The target was a peptidyl-prolyl cis-trans isomerase from Vibrio, possibly a single domain of the full protein. Its site combined aromatic and aliphatic side chains with polar and charged ones, spread over strands, helices and loops.

Target sequence: MKVHYHGELLDGTVFDSSVERGEPISFGLNQVIKGWQEGVQLMVVGEKTRFYIPSNLGYGKNGTGPIPPSAVLIFDVELLAIE

Starting nanobody: QVQLQESGGGLVQAGGSLRLSCTVSGRSLDNYNMGWFRQAAGKGREFVAAMLRIGGSTYHTDSVKGRFTISKDSAKNTMYLQMNSLKPEDTAVYYCAHGLPTGYYEEESSYNNWGQGTQVTVSS

The two are predicted to dock like this:
């Protein structure tokens, strides 16, 4: 699957964005966080969807890098292609 | 296409040091999670260390924490693993890996490109 994405915390802090880099990512569903596995597989090409990902489907109680423990993640995802 | 090549492995006595290198071609290492995994003979491949795209945060498995240091040189598109105070238990084939920033850094499945491996042997 090939997507553009933009990720924020609930407070509006941007933690990652392929849109800001200008470079989409390609991935297999088993390579990404569980919330993406559940949500992105339901999308159709050309769809743009906002996901609210609870921490148990994201990075959990420990967080990762700039993502704090127990964070809800907001992802805007645009499905560009199924590869 | 992303290609990875490890170097720097070899034979070393316990307590010694080695520095492994992983040169990335095809894409900048700065836009991805980069990881080191290892596989001892007859074992599964296990997580050693990772460098995250976001914030440049680094993580090490507990058994190497304080002894191994992951780093990079963005100008050379190369990741390093400095391995100090080596133990016989560190003997393994070491793999570098290139993965998605939206994956789990400790999980082998979150990495989509792998090097061929470099052997590290620590003698007692």
């Amino acid at each position: 699957m090939k997507v553009h994405y933009h990720g924020e915390l609930l407070d509006g802090t941007v933690f990652d964005s392929s849109v800001e880099r200008g470079e989409p990512i390609s991935f297999g569903l088993n390579q990404v966080i569980k919330g993406w596995q559940e949500g992105v597989q339901l999308m159709v090409v050309g769809e743009k969807t906002r996901f609210y990902i609870p921490s148990n489907l994201g990075y959990g109680k420990n967080g990762t890098g700039p993502i704090p423990p127990s964070a809800v993640l907001i992802f805007d995802v645009e499905l560009l292609a199924i590869e | 296409q992303v290609q990875l090549q490890e170097s720097g492995g070899g034979l070393v006595q316990a307590g010694g040091s080695l520095r492994l290198s992983c040169t990335v071609s095809g894409r900048s290492l700065d836009n991805y999670n980069m990881g080191w995994f290892r596989q001892a003979a007859g074992k599964g491949r296990e997580f050693v260390a990772a460098m995250l795209r976001i914030g440049g945060s680094t993580y090490h498995t507990d058994s190497v924490k304080g002894r191994f240091t992951i780093s990079k040189d963005s100008a050379k598109n190369t990741m390093y693993l400095q391995m100090n105070s080596l133990k016989p238990e560190d003997t393994a084939v070491y793999y570098c890996a290139h993965g998605l920033p939206t994956g789990y850094y400790e999980e082998e499945s979150s990495y989509n490109n792998w090097g061929q491996g470099t052997q590290v042997t620590v003698s007692s």

Residues were numbered sequentially along each chain, without an antibody numbering scheme. Each variant carried one or more swaps in the binder and was compared with the working design, the best so far. All structures and binding effects were computed and would need experiments to confirm them.

## Variant 1: L100→Y

Binder L100, in CDR3, rested against target F27 and Q31. Its swap to tyrosine was expected to weaken the complex. The variant could not be placed reliably, so its contacts were unknown; the aromatic ring may have been too bulky here.

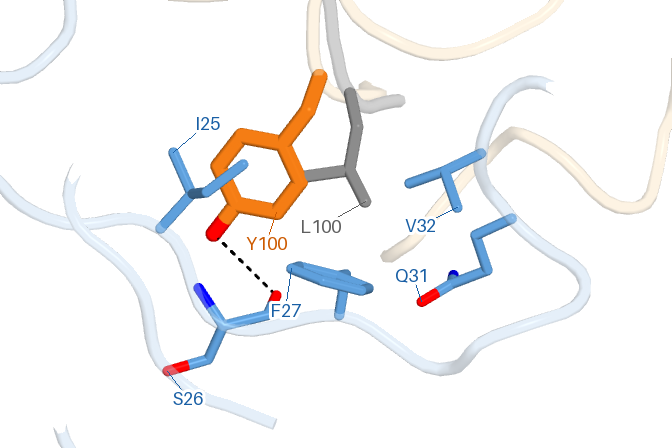
L100→Y near target F27, Q31 and V32, with the old side chain gray, the new one orange and target residues blue. The close-ups each come from a single predicted structure, whose polar contacts are dashed; the description keeps to bonds found in a majority of the models.

## Variant 2: G103→Q

The backbone of CDR3 residue G103 hydrogen-bonded to target Y59. G103→Q rendered the binder far less potent in the prediction. No dependable binding geometry emerged. Glycine permits close approach and unusual backbone angles, and a side chain may have compromised either.

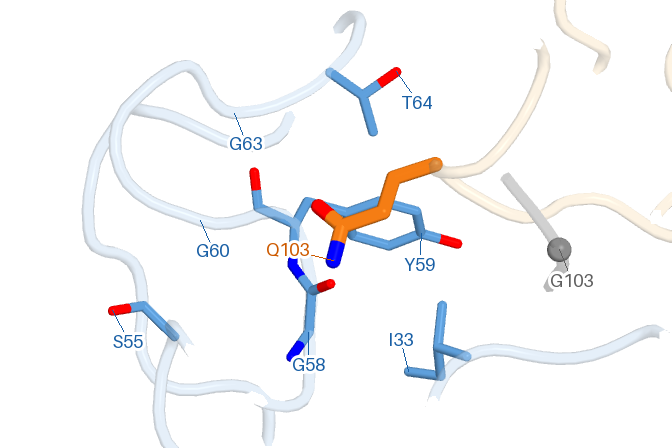
G103→Q overlaid on the earlier design's pose, near target I33, G58 and Y59.

## Variant 3: T102→I

T102, in CDR3, contacted target Y5 and W36 and shared a backbone hydrogen bond with I33. The T102→I mutant was predicted to bind more avidly and became the working design. Isoleucine kept these contacts and added packing against target I33 and F75, although binder P101 lost its backbone bond to target Y59. Exchanging a hydroxyl for a larger nonpolar group probably filled this hydrophobic pocket better.

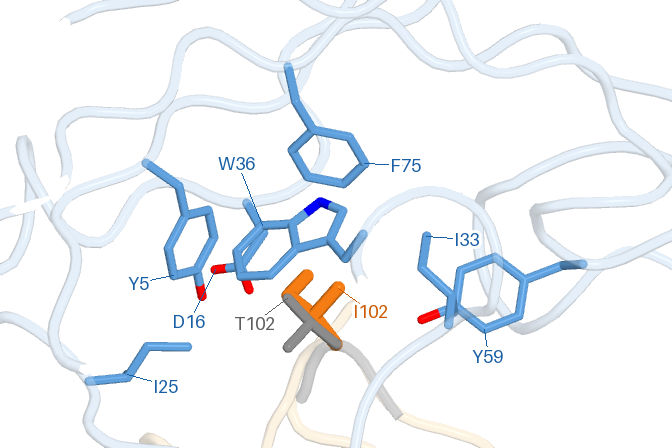
T102→I among target Y5, I33, W36 and F75.

## Variant 4: P101→W

CDR3 residue P101 only grazed target Y5, D16, R21 and Y59. With P101→W, predicted binding went down. Tryptophan lay against target F15, D16, Y59, P66 and I67, and its backbone bonded to Y59. Binder I102 gained contacts with target V32 and Y59, but binder R27, N31 and L100 lost theirs with target E23, R21 and Q31, respectively. Accommodating the ring may have shifted the binder at a net cost.

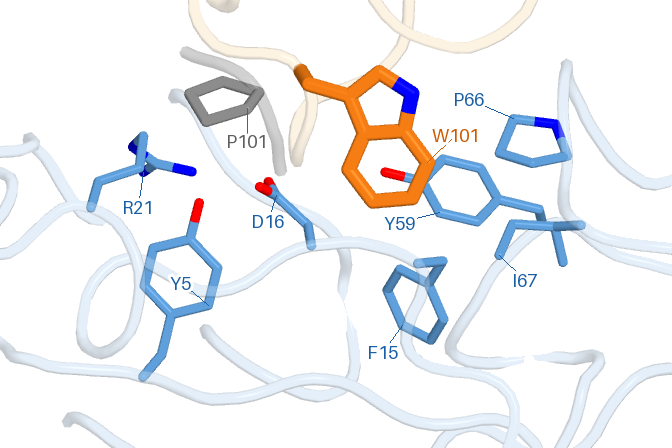
P101→W near target F15, D16, Y59, P66 and I67.

## Variant 5: G103→I

G103, still bonded through its backbone to target Y59, was swapped for isoleucine. The modeled complex suggested looser binding. I103 lacked that bond and only brushed target Q31, V32, I33 and Y59, while binder L100 lost its packing against Q31. With polar and nonpolar replacements both disfavored, the likely problem was having a side chain at all.

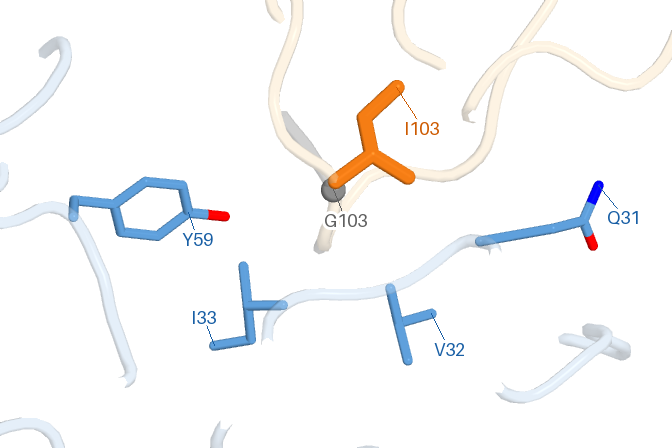
G103→I near target Q31, V32, I33 and Y59.

## Variant 6: I54→V, G103→D and S110→N

I54, in CDR2, lay against target F15, D16 and P66. In CDR3, G103 bonded to target Y59, and S110 to the backbone of target Q31. Together, the swaps were expected to weaken the complex greatly. The binder's placement was uncertain. Losing the glycine was a plausible cause, given the earlier variants, but the individual effects could not be separated.

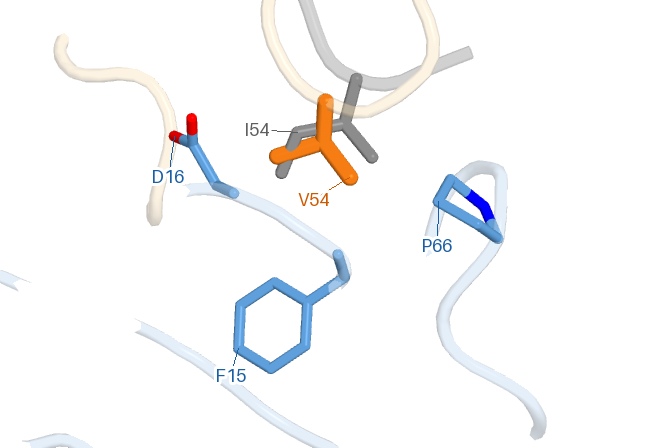
I54→V near target F15, D16 and P66.

## Variant 7: S110→L

Binder S110 hydrogen-bonded to the backbone of target Q31. S110→L made the modeled binder much less potent. No trustworthy complex was obtained, but leucine may have been too large to sit so near the target's main chain.

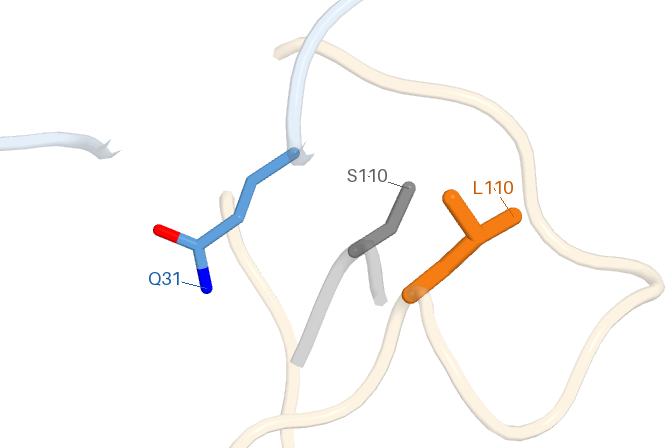
S110→L beside target Q31.

## Variant 8: R53→Q

R53, in CDR2, formed a salt bridge with target D16 but also lay near the positively charged R21. The R53→Q mutant was predicted to bind about as well as the working design and was not retained. Glutamine hardly reached either residue. Removing an attraction and a repulsion together may have left little net change.

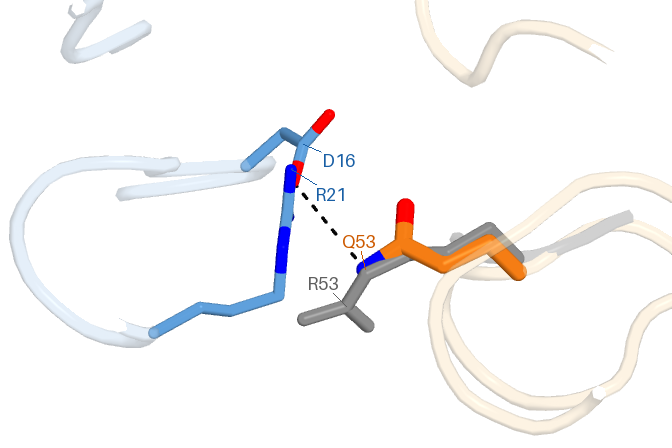
R53→Q near target D16 and R21.

## Variant 9: L100→P

Binder L100 lay against target F27 and Q31. With L100→P, computed binding went up, and this became the working design. Proline kept both contacts and added target V32. Binder I54 gained packing against target Y59 and I67, and binder R53 against target R21, while the R27 salt bridge to target E23 and the S110 bond to target Q31 disappeared. The compact ring may have fitted where tyrosine did not, and may also have stiffened CDR3.

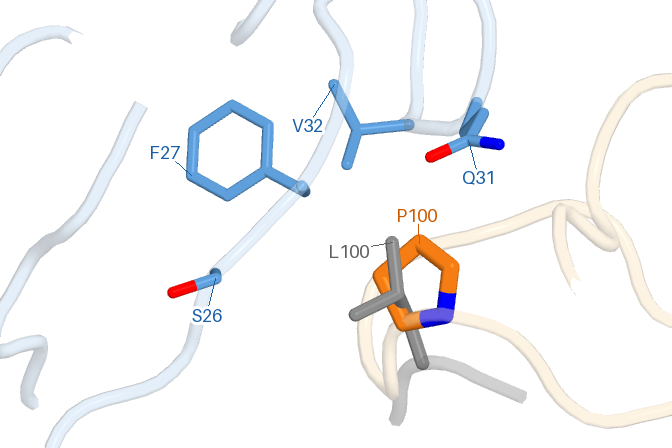
L100→P near target F27, Q31 and V32.

## Variant 10: N31→W

N31, in CDR1, touched target R21 and hydrogen-bonded to both R21 and E23. The modeled complex suggested that N31→W left binding about the same, and the swap was not kept at this stage. Tryptophan lay against R21 without the hydrogen bonds, and binder R53 lost its packing there. Contact between the ring and the arginine may have offset these losses.

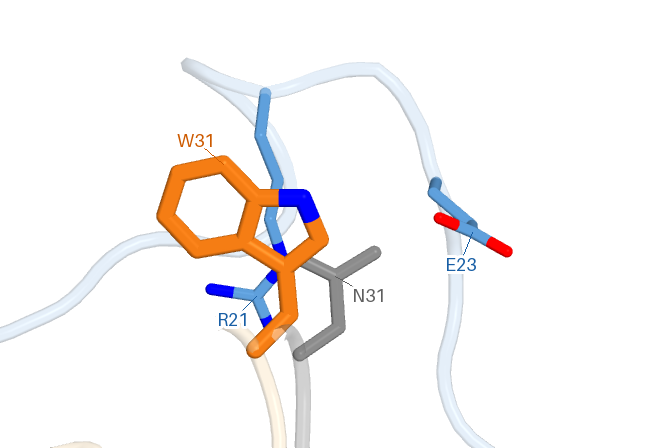
N31→W near target R21 and E23.

## Variant 11: S110→A

By this point, binder S110 made only glancing contact with target Q31. S110→A was expected to leave the complex about as strong, so the working design stood. Alanine was equally peripheral, and binder P100 lost contact with target V32. Set beside the leucine result, this suggested that small size mattered more than the hydroxyl.

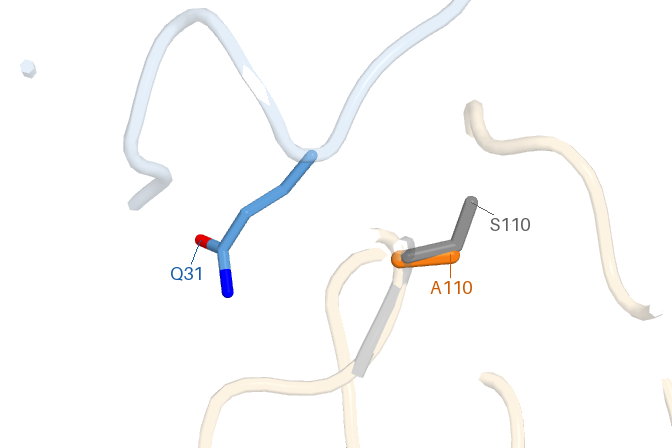
S110→A beside target Q31.

## Variant 12: Y59→L, Y104→V and N112→Q

The binder's Y59, in CDR2, bonded to the backbone of target G65. In CDR3, Y104 lay against target I33 and Y59 and bonded to the backbones of K34 and G58, while N112 touched target Q31. The swaps rendered the binder far less potent in the model. L59 had no consistent contact, V104 only skimmed target Q31 and I33, and Q112 bonded to the backbone of target S26. Both shorter replacements lacked tyrosine's reach and hydroxyl, which probably contributed, though no swap was isolated.

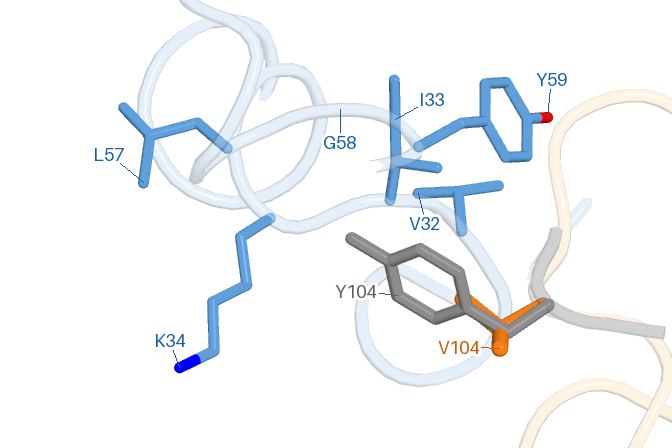
Y104→V near target I33, K34, G58 and Y59.

## Variant 13: R53→L, S109→W and Y111→P

Binder R53 formed a salt bridge with target D16 and lay against R21. In CDR3, S109 lightly touched target N30 and Q31, and Y111 grazed Q31. The triple mutant was predicted to bind much less avidly than the working design. It had no reliable placement, so contacts offered no explanation. Tryptophan's bulk or proline's constraint might have distorted the loop.

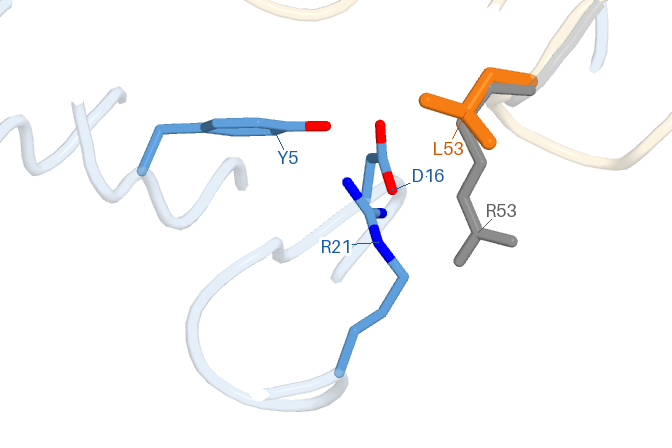
R53→L overlaid on the earlier design's pose, near target Y5, D16 and R21.

## Variant 14: N31→D, Y104→E and S109→I

Binder N31 bonded to target R21 and E23, Y104 engaged target I33, K34, G58 and Y59, and S109 grazed target N30 and Q31. With these swaps, predicted binding fell. D31 formed a salt bridge with R21, I109 met N30, and E104 made only a backbone bond with Q31. Binder R27 regained target E23, and binder S57 replaced binder Y59 in bonding to target G65. Binder P100 lost target V32, and G103 lost target Y59. Removing the Y104 ring may have outweighed the gains, but this was not tested alone.

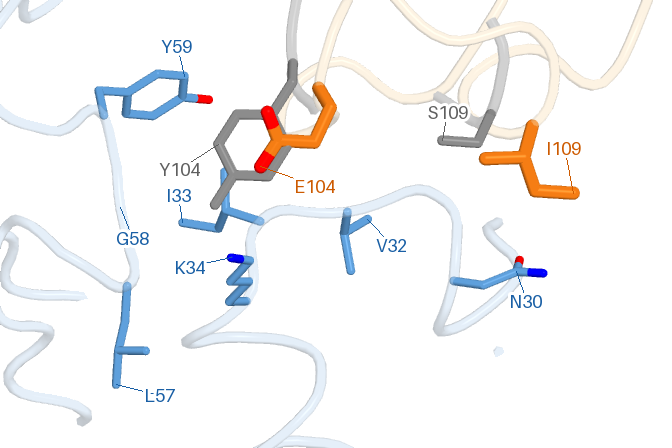
Y104→E and S109→I near target N30, I33, K34, G58 and Y59.

## Variant 15: N31→W, S110→A and N112→T

Binder N31 bonded to target R21 and E23, while S110 brushed target Q31 and N112 rested against it. The modeled complex suggested that the swaps tightened binding, and all were carried forward. W31 lay against R21, A110 stayed peripheral, and T112 hydrogen-bonded to Q31, as did the backbone of binder Y111. Binder R27 regained target E23 and S57 bonded to target G65, while R53 and I54 lost packing against target R21 and D16, respectively. The first two swaps had each appeared neutral alone, so the gain could have come from threonine or from the combination.

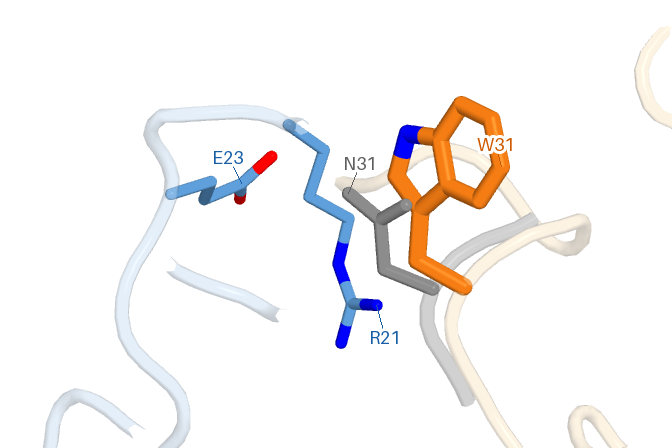
N31→W near target R21 and E23.

## Variant 16: Y59→Q

The binder's Y59 now hydrogen-bonded to target T64. Y59→Q was expected to weaken the complex, and it was not kept. Glutamine scarcely reached T64, and binder S57 lost its bond to target G65. The longer, more rigid tyrosine probably helped hold CDR2 against this target loop.

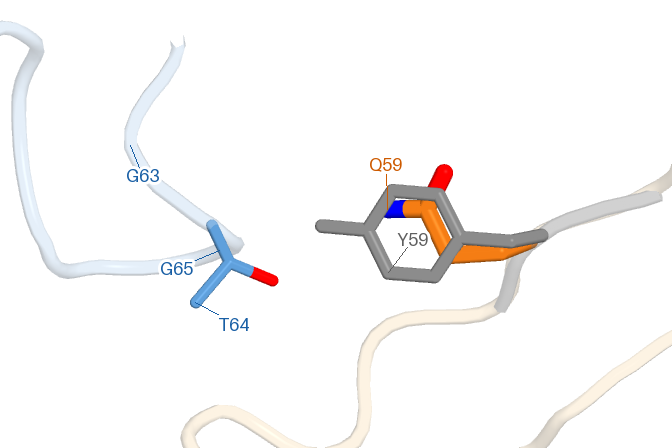
Y59→Q near target G63, T64 and G65.

## Final design and target preferences

Variant 15 was the best overall, carrying N31→W, L100→P, T102→I, S110→A and N112→T. It was predicted to bind far better than the starting nanobody, with moderate confidence in the modeled interface.

Final sequence: QVQLQESGGGLVQAGGSLRLSCTVSGRSLDWYNMGWFRQAAGKGREFVAAMLRIGGSTYHTDSVKGRFTISKDSAKNTMYLQMNSLKPEDTAVYYCAHGPPIGYYEEESAYTNWGQGTQVTVSS

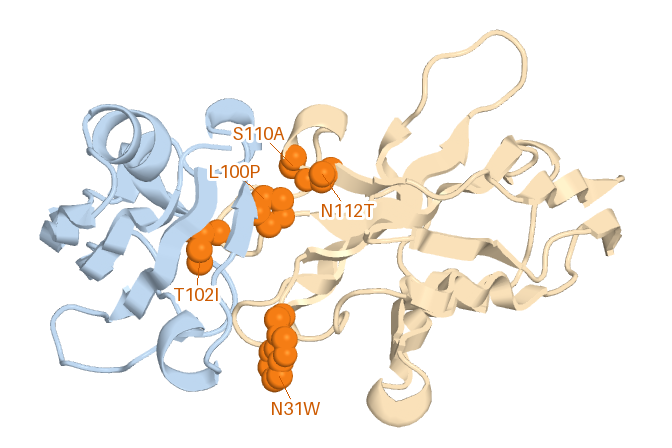
The final complex, with the target pale blue, the binder pale orange and side chains that differ from the start shown as orange spheres.

The predictions favored an interface centered on CDR3, with a compact proline at binder position 100 against target F27, Q31 and V32, and a nonpolar isoleucine at 102 among target Y5, I33, W36 and F75. They also favored proline over tryptophan at 101 and glycine at 103. Tyrosine at 104 appeared to suit the nonpolar surface and backbone groups around target I33, K34, G58 and Y59, although it was only replaced in combinations.

Around this core, the best model had a small residue at binder position 110 and a hydrogen-bonding threonine at 112 beside target Q31. In CDR2, I54 covered a hydrophobic patch around target F15 and P66, and tyrosine was preferred at 59 for reaching target T64. Binder positions 31 and 53 appeared more tolerant. The predictions argued against bulky side chains at 100, 101 and 110, and against replacing G103 or either interface tyrosine at 59 and 104.